The target is a cystatin domain-containing protein from the fish Sinocyclocheilus grahami: MSMPGGWSPVKPVTLEVIKICLEMRKQIEDNVENGSDSKVYIPLVYSSQIVNGTNYVVKVFLGGRDDGVCVHAKVHQALACSGGKLTLSGFQFPKTFGEPLNPF

The starting binder is a nanobody, numbered sequentially along its chain: QVQLQESGGGLVQAGGSLRLSCAASGSISGILASGWYRQAPGKEREFVAAITNGGSTLYADSVKGRFTISRDNAKNTVYLQMNSLKPEDTAVYYCAVWLDRDSPAPYWGQGTQVTVSS

This is the structural model for those sequences.
Amino acid sequence: MSMPGGWSPVKPVTLEVIKICLEMRKQIEDNVENGSDSKVYIPLVYSSQIVNGTNYVVKVFLGGRDDGVCVHAKVHQALACSGGKLTLSGFQFPKTFGEPLNPF
Amino acid sequence: QVQLQESGGGLVQAGGSLRLSCAASGSISGILASGWYRQAPGKEREFVAAITNGGSTLYADSVKGRFTISRDNAKNTVYLQMNSLKPEDTAVYYCAVWLDRDSPAPYWGQGTQVTVSS
Repeated sequence: MSMPGGWSPVKPVTLEVIKICLEMRKQIEDNVENGSDSKVYIPLVYSSQIVNGTNYVVKVFLGGRDDGVCVHAKVHQALACSGGKLTLSGFQFPKTFGEPLNPF
Repeated sequence: QVQLQESGGGLVQAGGSLRLSCAASGSISGILASGWYRQAPGKEREFVAAITNGGSTLYADSVKGRFTISRDNAKNTVYLQMNSLKPEDTAVYYCAVWLDRDSPAPYWGQGTQVTVSS
């Protein structure tokens, strides 16, 4: 059994995580290439880690034919007292729909 | 508006099987993906399984090999076949449905109770 160091179990996206993904949509989509349907952007599941702020890893389904394609995006949210700024701190693409979401 | 009708929950002995169904109706513009989540008392809701319109599947490690998600596109229905059930599978099971481009948030069902006795 693999346990991420302080990462939550994989959970359904909340309204807050969806908001984060929407705010970061342009930056996330700028890092993906052909093989996605640009109209489809569905955050599915996430894991979070409380650090100095919060790290999120989110599996986002981007559509496409047949098996579809996903991106696993890492976003850092700074502490609220520091303005809560969002930063795209990493991504993994392409990912298949069936690949598990593992923190990175 | 979209309505999700869940069914198939109940009480079952460990080692037994149940099949959950979730039928979507209402103002449906097209289902992109469907899934099942579960929540045990005092715990956060957790991911169980998801399936795309094209048939690709994703499972939580804890259910892989025992649970099978499937869908019937003509009926706008997603199923969860649960085999080799264990007491730790006891939870309220919720279906989730993602529709084309209305919102990235899923629609949630009201939940169906699954209780696995030892």

The site is largely hydrophobic. Binder CDR1 and CDR3 meet target Val40, strand residues Ile42 to Leu44 and helix residue Leu22. CDR2 covers target Phe61 and Phe97 and hydrogen-bonds to Asp67, while the framework meets Pro12 and Val45. All structures here are models, and every binding outcome is predicted from them rather than measured. Each round is compared with the reference, the best design so far.

What does L58W do in CDR2? It is predicted to be severely damaging. Binder Leu58 lies against target Lys59, Phe97 and Gly98, but the tryptophan variant cannot be placed reliably. The large ring probably lacks room.

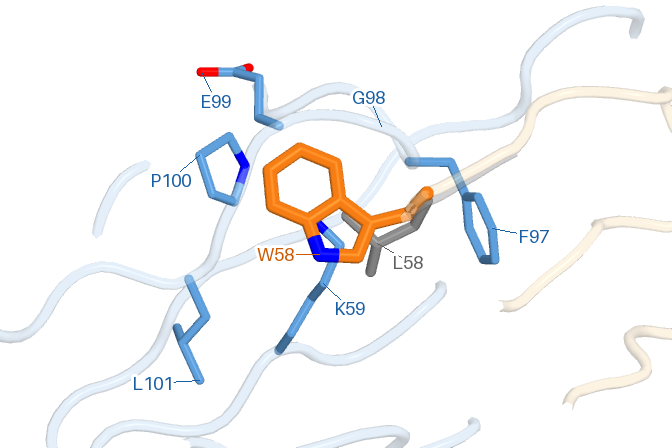
L58W overlaid on the earlier pose near target Lys59, Phe97 and Gly98, with the old side chain gray, the new one orange and target residues blue. Here and below, any dashes link polar atoms that lie close in one sampled model; a bond that most other predictions lack is treated as absent in the text.

How does A33I in CDR1 fare? It is expected to enhance affinity and enters the reference. Alanine makes no lasting contact, whereas isoleucine reaches target Leu44, Phe61 and Phe97, probably filling a hydrophobic gap.

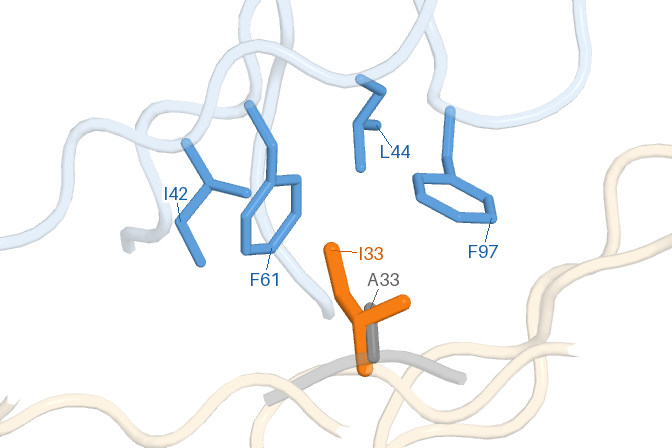
A33I beside target Ile42, Leu44, Phe61 and Phe97.

What about I33L at the same position? It is predicted to be tolerated, without gain. Leucine keeps isoleucine's partners and adds target Ile42, so the patch seems to accept either shape. Ile33 stays.

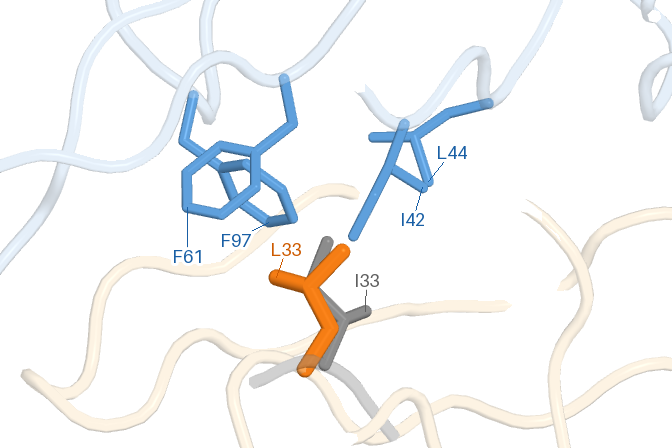
I33L beside target Ile42, Leu44, Phe61 and Phe97.

What follows from L58N? Predicted binding is about the same, and Leu58 stays. Asparagine loses target Lys59, keeps Phe97 and Gly98, and hydrogen-bonds to the Phe97 backbone. Binder Glu44 gains a salt bridge with target Lys11, and the binder's Gly55 backbone bonds to target Asp67. These polar gains may offset the lost packing.

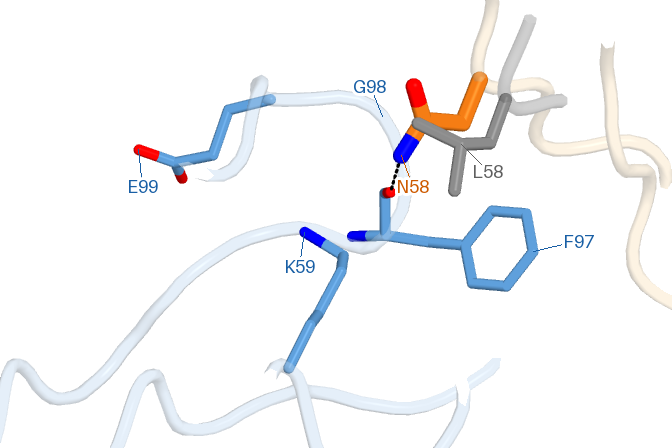
L58N near target Lys59, Phe97 and Gly98.

How do I33Y and W98Y, the latter in CDR3, fare together? The modelled interface deteriorates sharply, and the pair is dropped. Binder Ile33 meets target Leu44, Phe61 and Phe97, and Trp98 meets target Ile42, but the variant has no dependable placement. This round cannot separate the two changes.

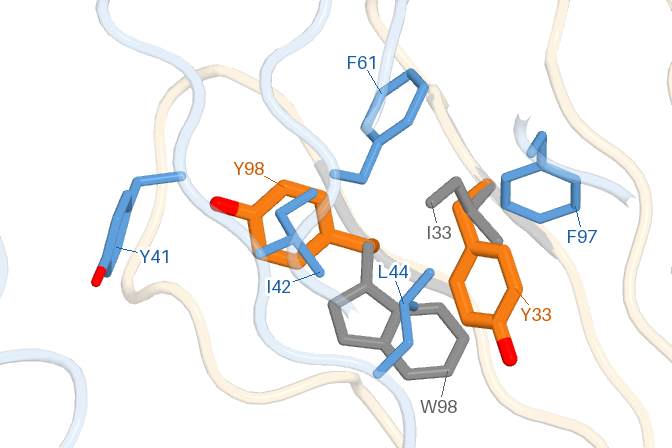
I33Y and W98Y overlaid on the earlier pose near target Ile42, Leu44, Phe61 and Phe97.

What does P104R do in CDR3? The variant is predicted to bind far worse. Proline rests against target Leu22, while arginine finds no stable partner. The binder shifts, parting its Ile33 from target Phe97 and its Leu58 from Lys59. A compact, rigid residue probably suits this nonpolar helix surface better than a long, charged one.

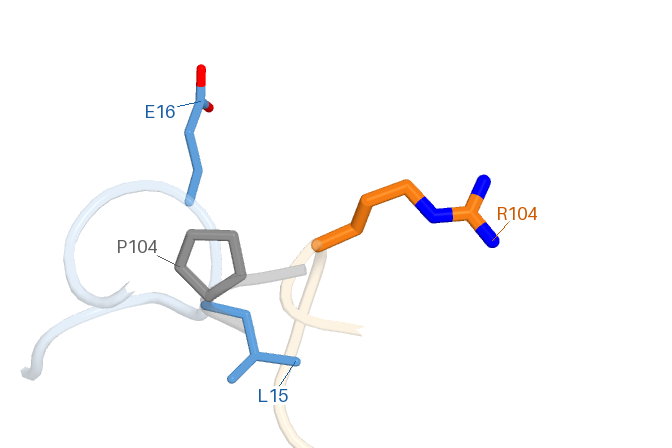
P104R near target Leu15 and Glu16, with the old binder overlaid on the new pose.

What about D100T, also in CDR3? It is expected to reduce affinity, so Asp100 stays. Aspartate only grazes target Val40, and threonine makes no lasting contact. So small a difference does not explain the result.

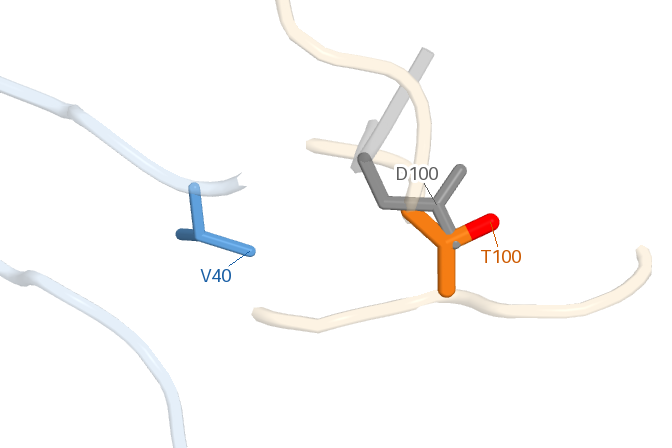
D100T near target Val40.

How does L58V compare? It is predicted to bind worse and is set aside. Valine keeps target Phe97 and Gly98 but loses Lys59. Binder Glu44 pairs with target Lys11 and binder Arg45 meets target Pro12, apparently without compensating. Asparagine also loses Lys59, but offers a hydrogen bond that valine's side chain cannot.

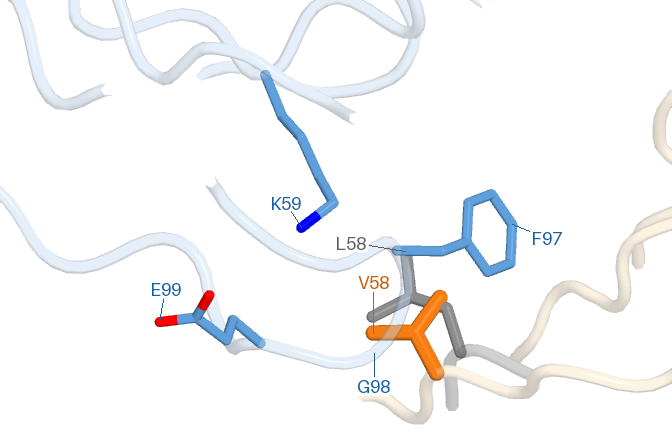
L58V near target Lys59, Phe97 and Gly98.

What happens when I33Y is paired with P106L in CDR3? The combination is predicted to be highly damaging. Binder Ile33 sits against target Leu44, Phe61 and Phe97, while Pro106 has no regular partner; once both change, the binder's position is uncertain. Suspicion falls on Tyr33, common to both tyrosine pairings, though neither isolates it.

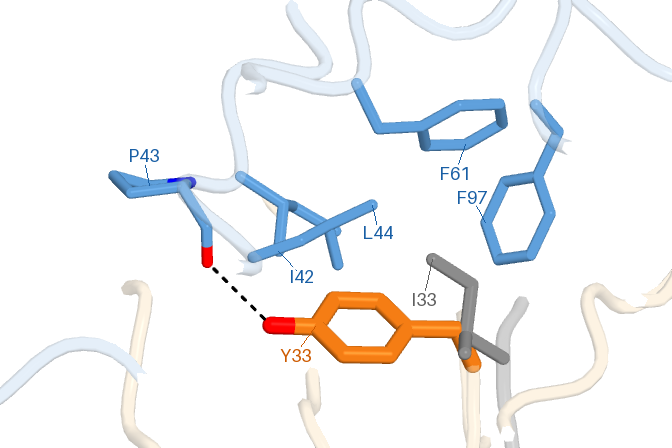
I33Y near target Leu44, Phe61 and Phe97.

And I33V with R101L in CDR3? The modelled interface holds level, leaving the reference unchanged. Valine keeps target Phe61 and Phe97 but loses Leu44, while binder Leu32 picks up target Ile42. Neither residue at position 101 engages the target consistently. A smaller branched side chain seems acceptable at 33, at least in this pairing.

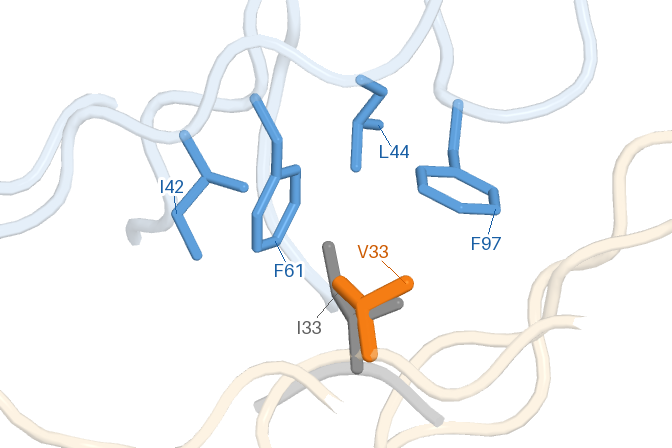
I33V beside target Ile42, Leu44, Phe61 and Phe97.

What does A105Y do in CDR3? It is predicted to be advantageous and is carried forward. Alanine has no steady partner, but tyrosine reaches target Leu15 and Ile18. Its ring probably helps by covering more of the helix's hydrophobic face.

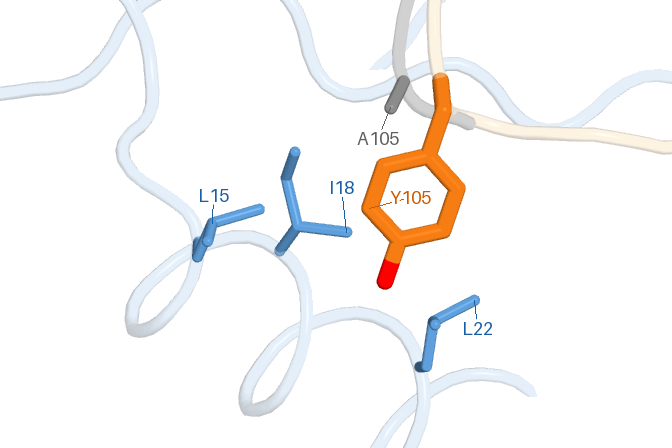
A105Y beside target Leu15, Ile18 and Leu22.

How does I51L in CDR2 fare? Expected affinity is essentially unchanged, and Ile51 stays. Both side chains merely brush target Phe97, suggesting a marginal role at the interface.

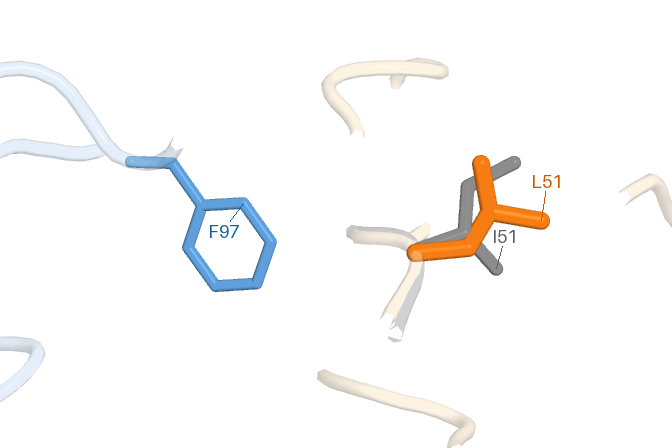
I51L near target Phe97.

What does W98Y do alone? The modelled interface improves, and Tyr98 joins the reference. Like tryptophan, tyrosine lies against target Ile42 and Leu44, while binder Ile33 loses a contact with Ile42. The contacts do not explain the gain, though the smaller ring may fit more comfortably.

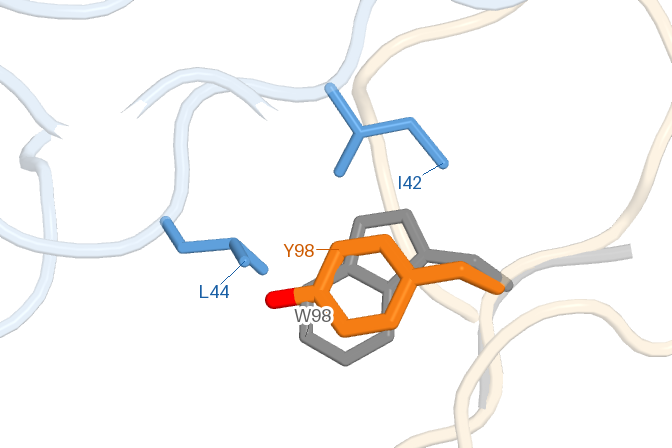
W98Y beside target Ile42 and Leu44.

What comes of G55R in CDR2 with S103L in CDR3? The pair is expected to enhance affinity, and both are kept. Arginine, like glycine, hardly reaches target Asp67. Leucine settles against target Ile42, which serine only skims, while binder Asp102 loses a salt bridge to target Arg25. The added hydrophobic contact is a plausible cause, but neither change is tested alone.

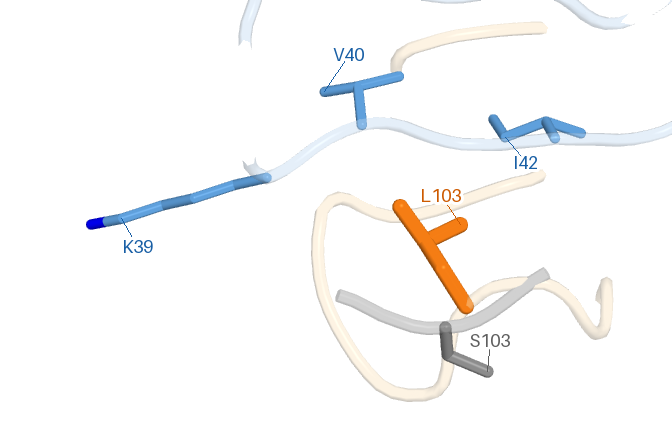
S103L near target Lys39, Val40 and Ile42.

What does I33Y do by itself? It is expected to reduce affinity sharply, so Ile33 stays. Tyrosine keeps target Leu44 and Phe97 but loses Phe61. Hydrogen bonds to target Asp67 from binder Thr52 and the Gly54 and Ser56 backbones disappear, although Ser56 gains packing there. The ring seems too bulky for this patch and may displace CDR2, which would also fit both earlier Tyr33 variants.

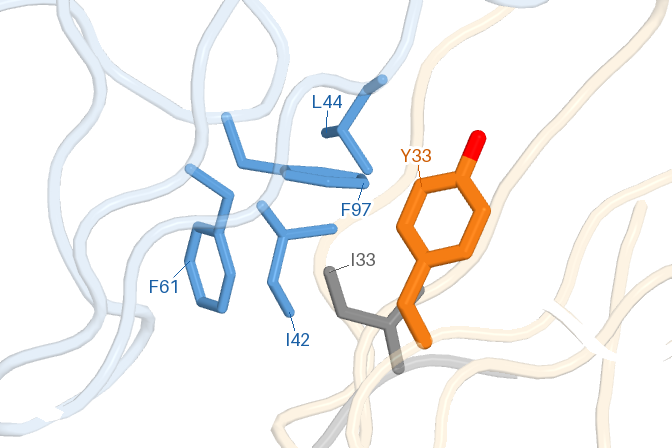
I33Y beside target Ile42, Leu44, Phe61 and Phe97.

How does L103W compare? The variant is predicted to bind worse, and Leu103 remains. Leucine's contact with target Ile42 is lost, and tryptophan finds no replacement. Its broad, rigid ring probably cannot occupy the same spot.

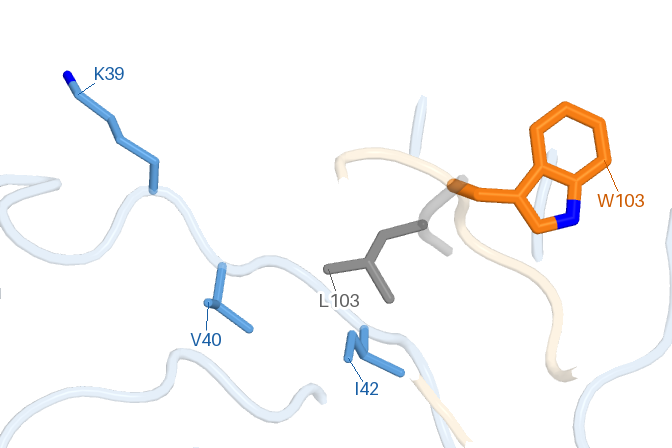
L103W near target Lys39, Val40 and Ile42.

What do T52I and S56G do together in CDR2? The modelled interface deteriorates greatly, and neither is kept. Isoleucine retains target Phe61 and Phe97 and touches Asp67, but lacks threonine's hydrogen bond to it. Glycine keeps a backbone bond to Asp67, losing serine's side-chain bond and its Phe97 contact. Binder Arg55 gains a backbone bond to Asp67 as Gly54 loses its own. Removing both hydroxyls probably leaves the carboxylate poorly satisfied, though each change's share is unknown.

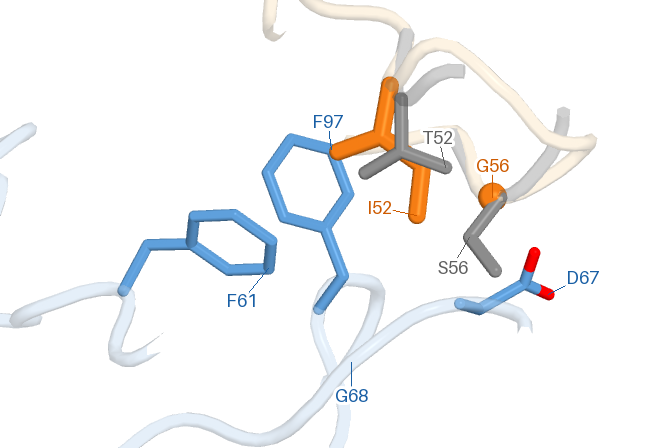
T52I and S56G near target Phe61, Asp67 and Phe97.

The best design carries A33I, G55R, W98Y, S103L and A105Y, has a confidently modelled interface, and is predicted to bind far better than the starting nanobody: QVQLQESGGGLVQAGGSLRLSCAASGSISGILISGWYRQAPGKEREFVAAITNGRSTLYADSVKGRFTISRDNAKNTVYLQMNSLKPEDTAVYYCAVYLDRDLPYPYWGQGTQVTVSS

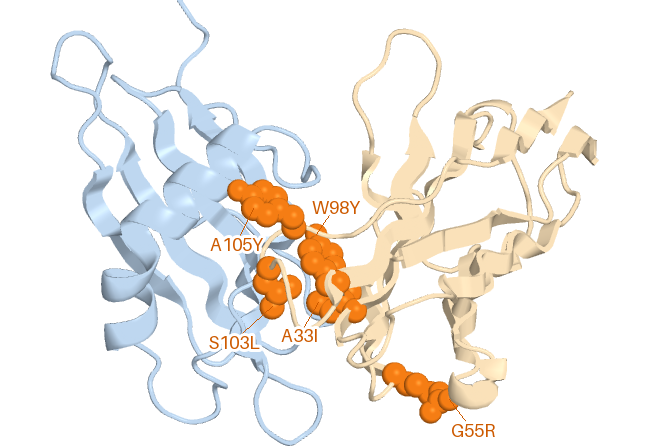
The final complex, with the target pale blue, the binder pale orange and side chains that differ from the start as orange spheres.

The predictions favor a binder that covers this target's hydrophobic patches with closely sized side chains. Binder position 33 suits a medium aliphatic residue against target Leu44, Phe61 and Phe97. Tyr98 and Leu103 cover the strand around target Ile42, while Pro104 and Tyr105 cover the helix at Leu15, Ile18 and Leu22. Position 58 takes leucine, or asparagine that bonds to the target backbone. Small hydroxyl side chains at 52 and 56 serve target Asp67, and in the final model binder Glu44 pairs with target Lys11. The predictions argue against tyrosine at 33, tryptophan at 58 or 103, valine at 58, threonine at 100, arginine at 104, and removing the hydroxyls at 52 and 56 together.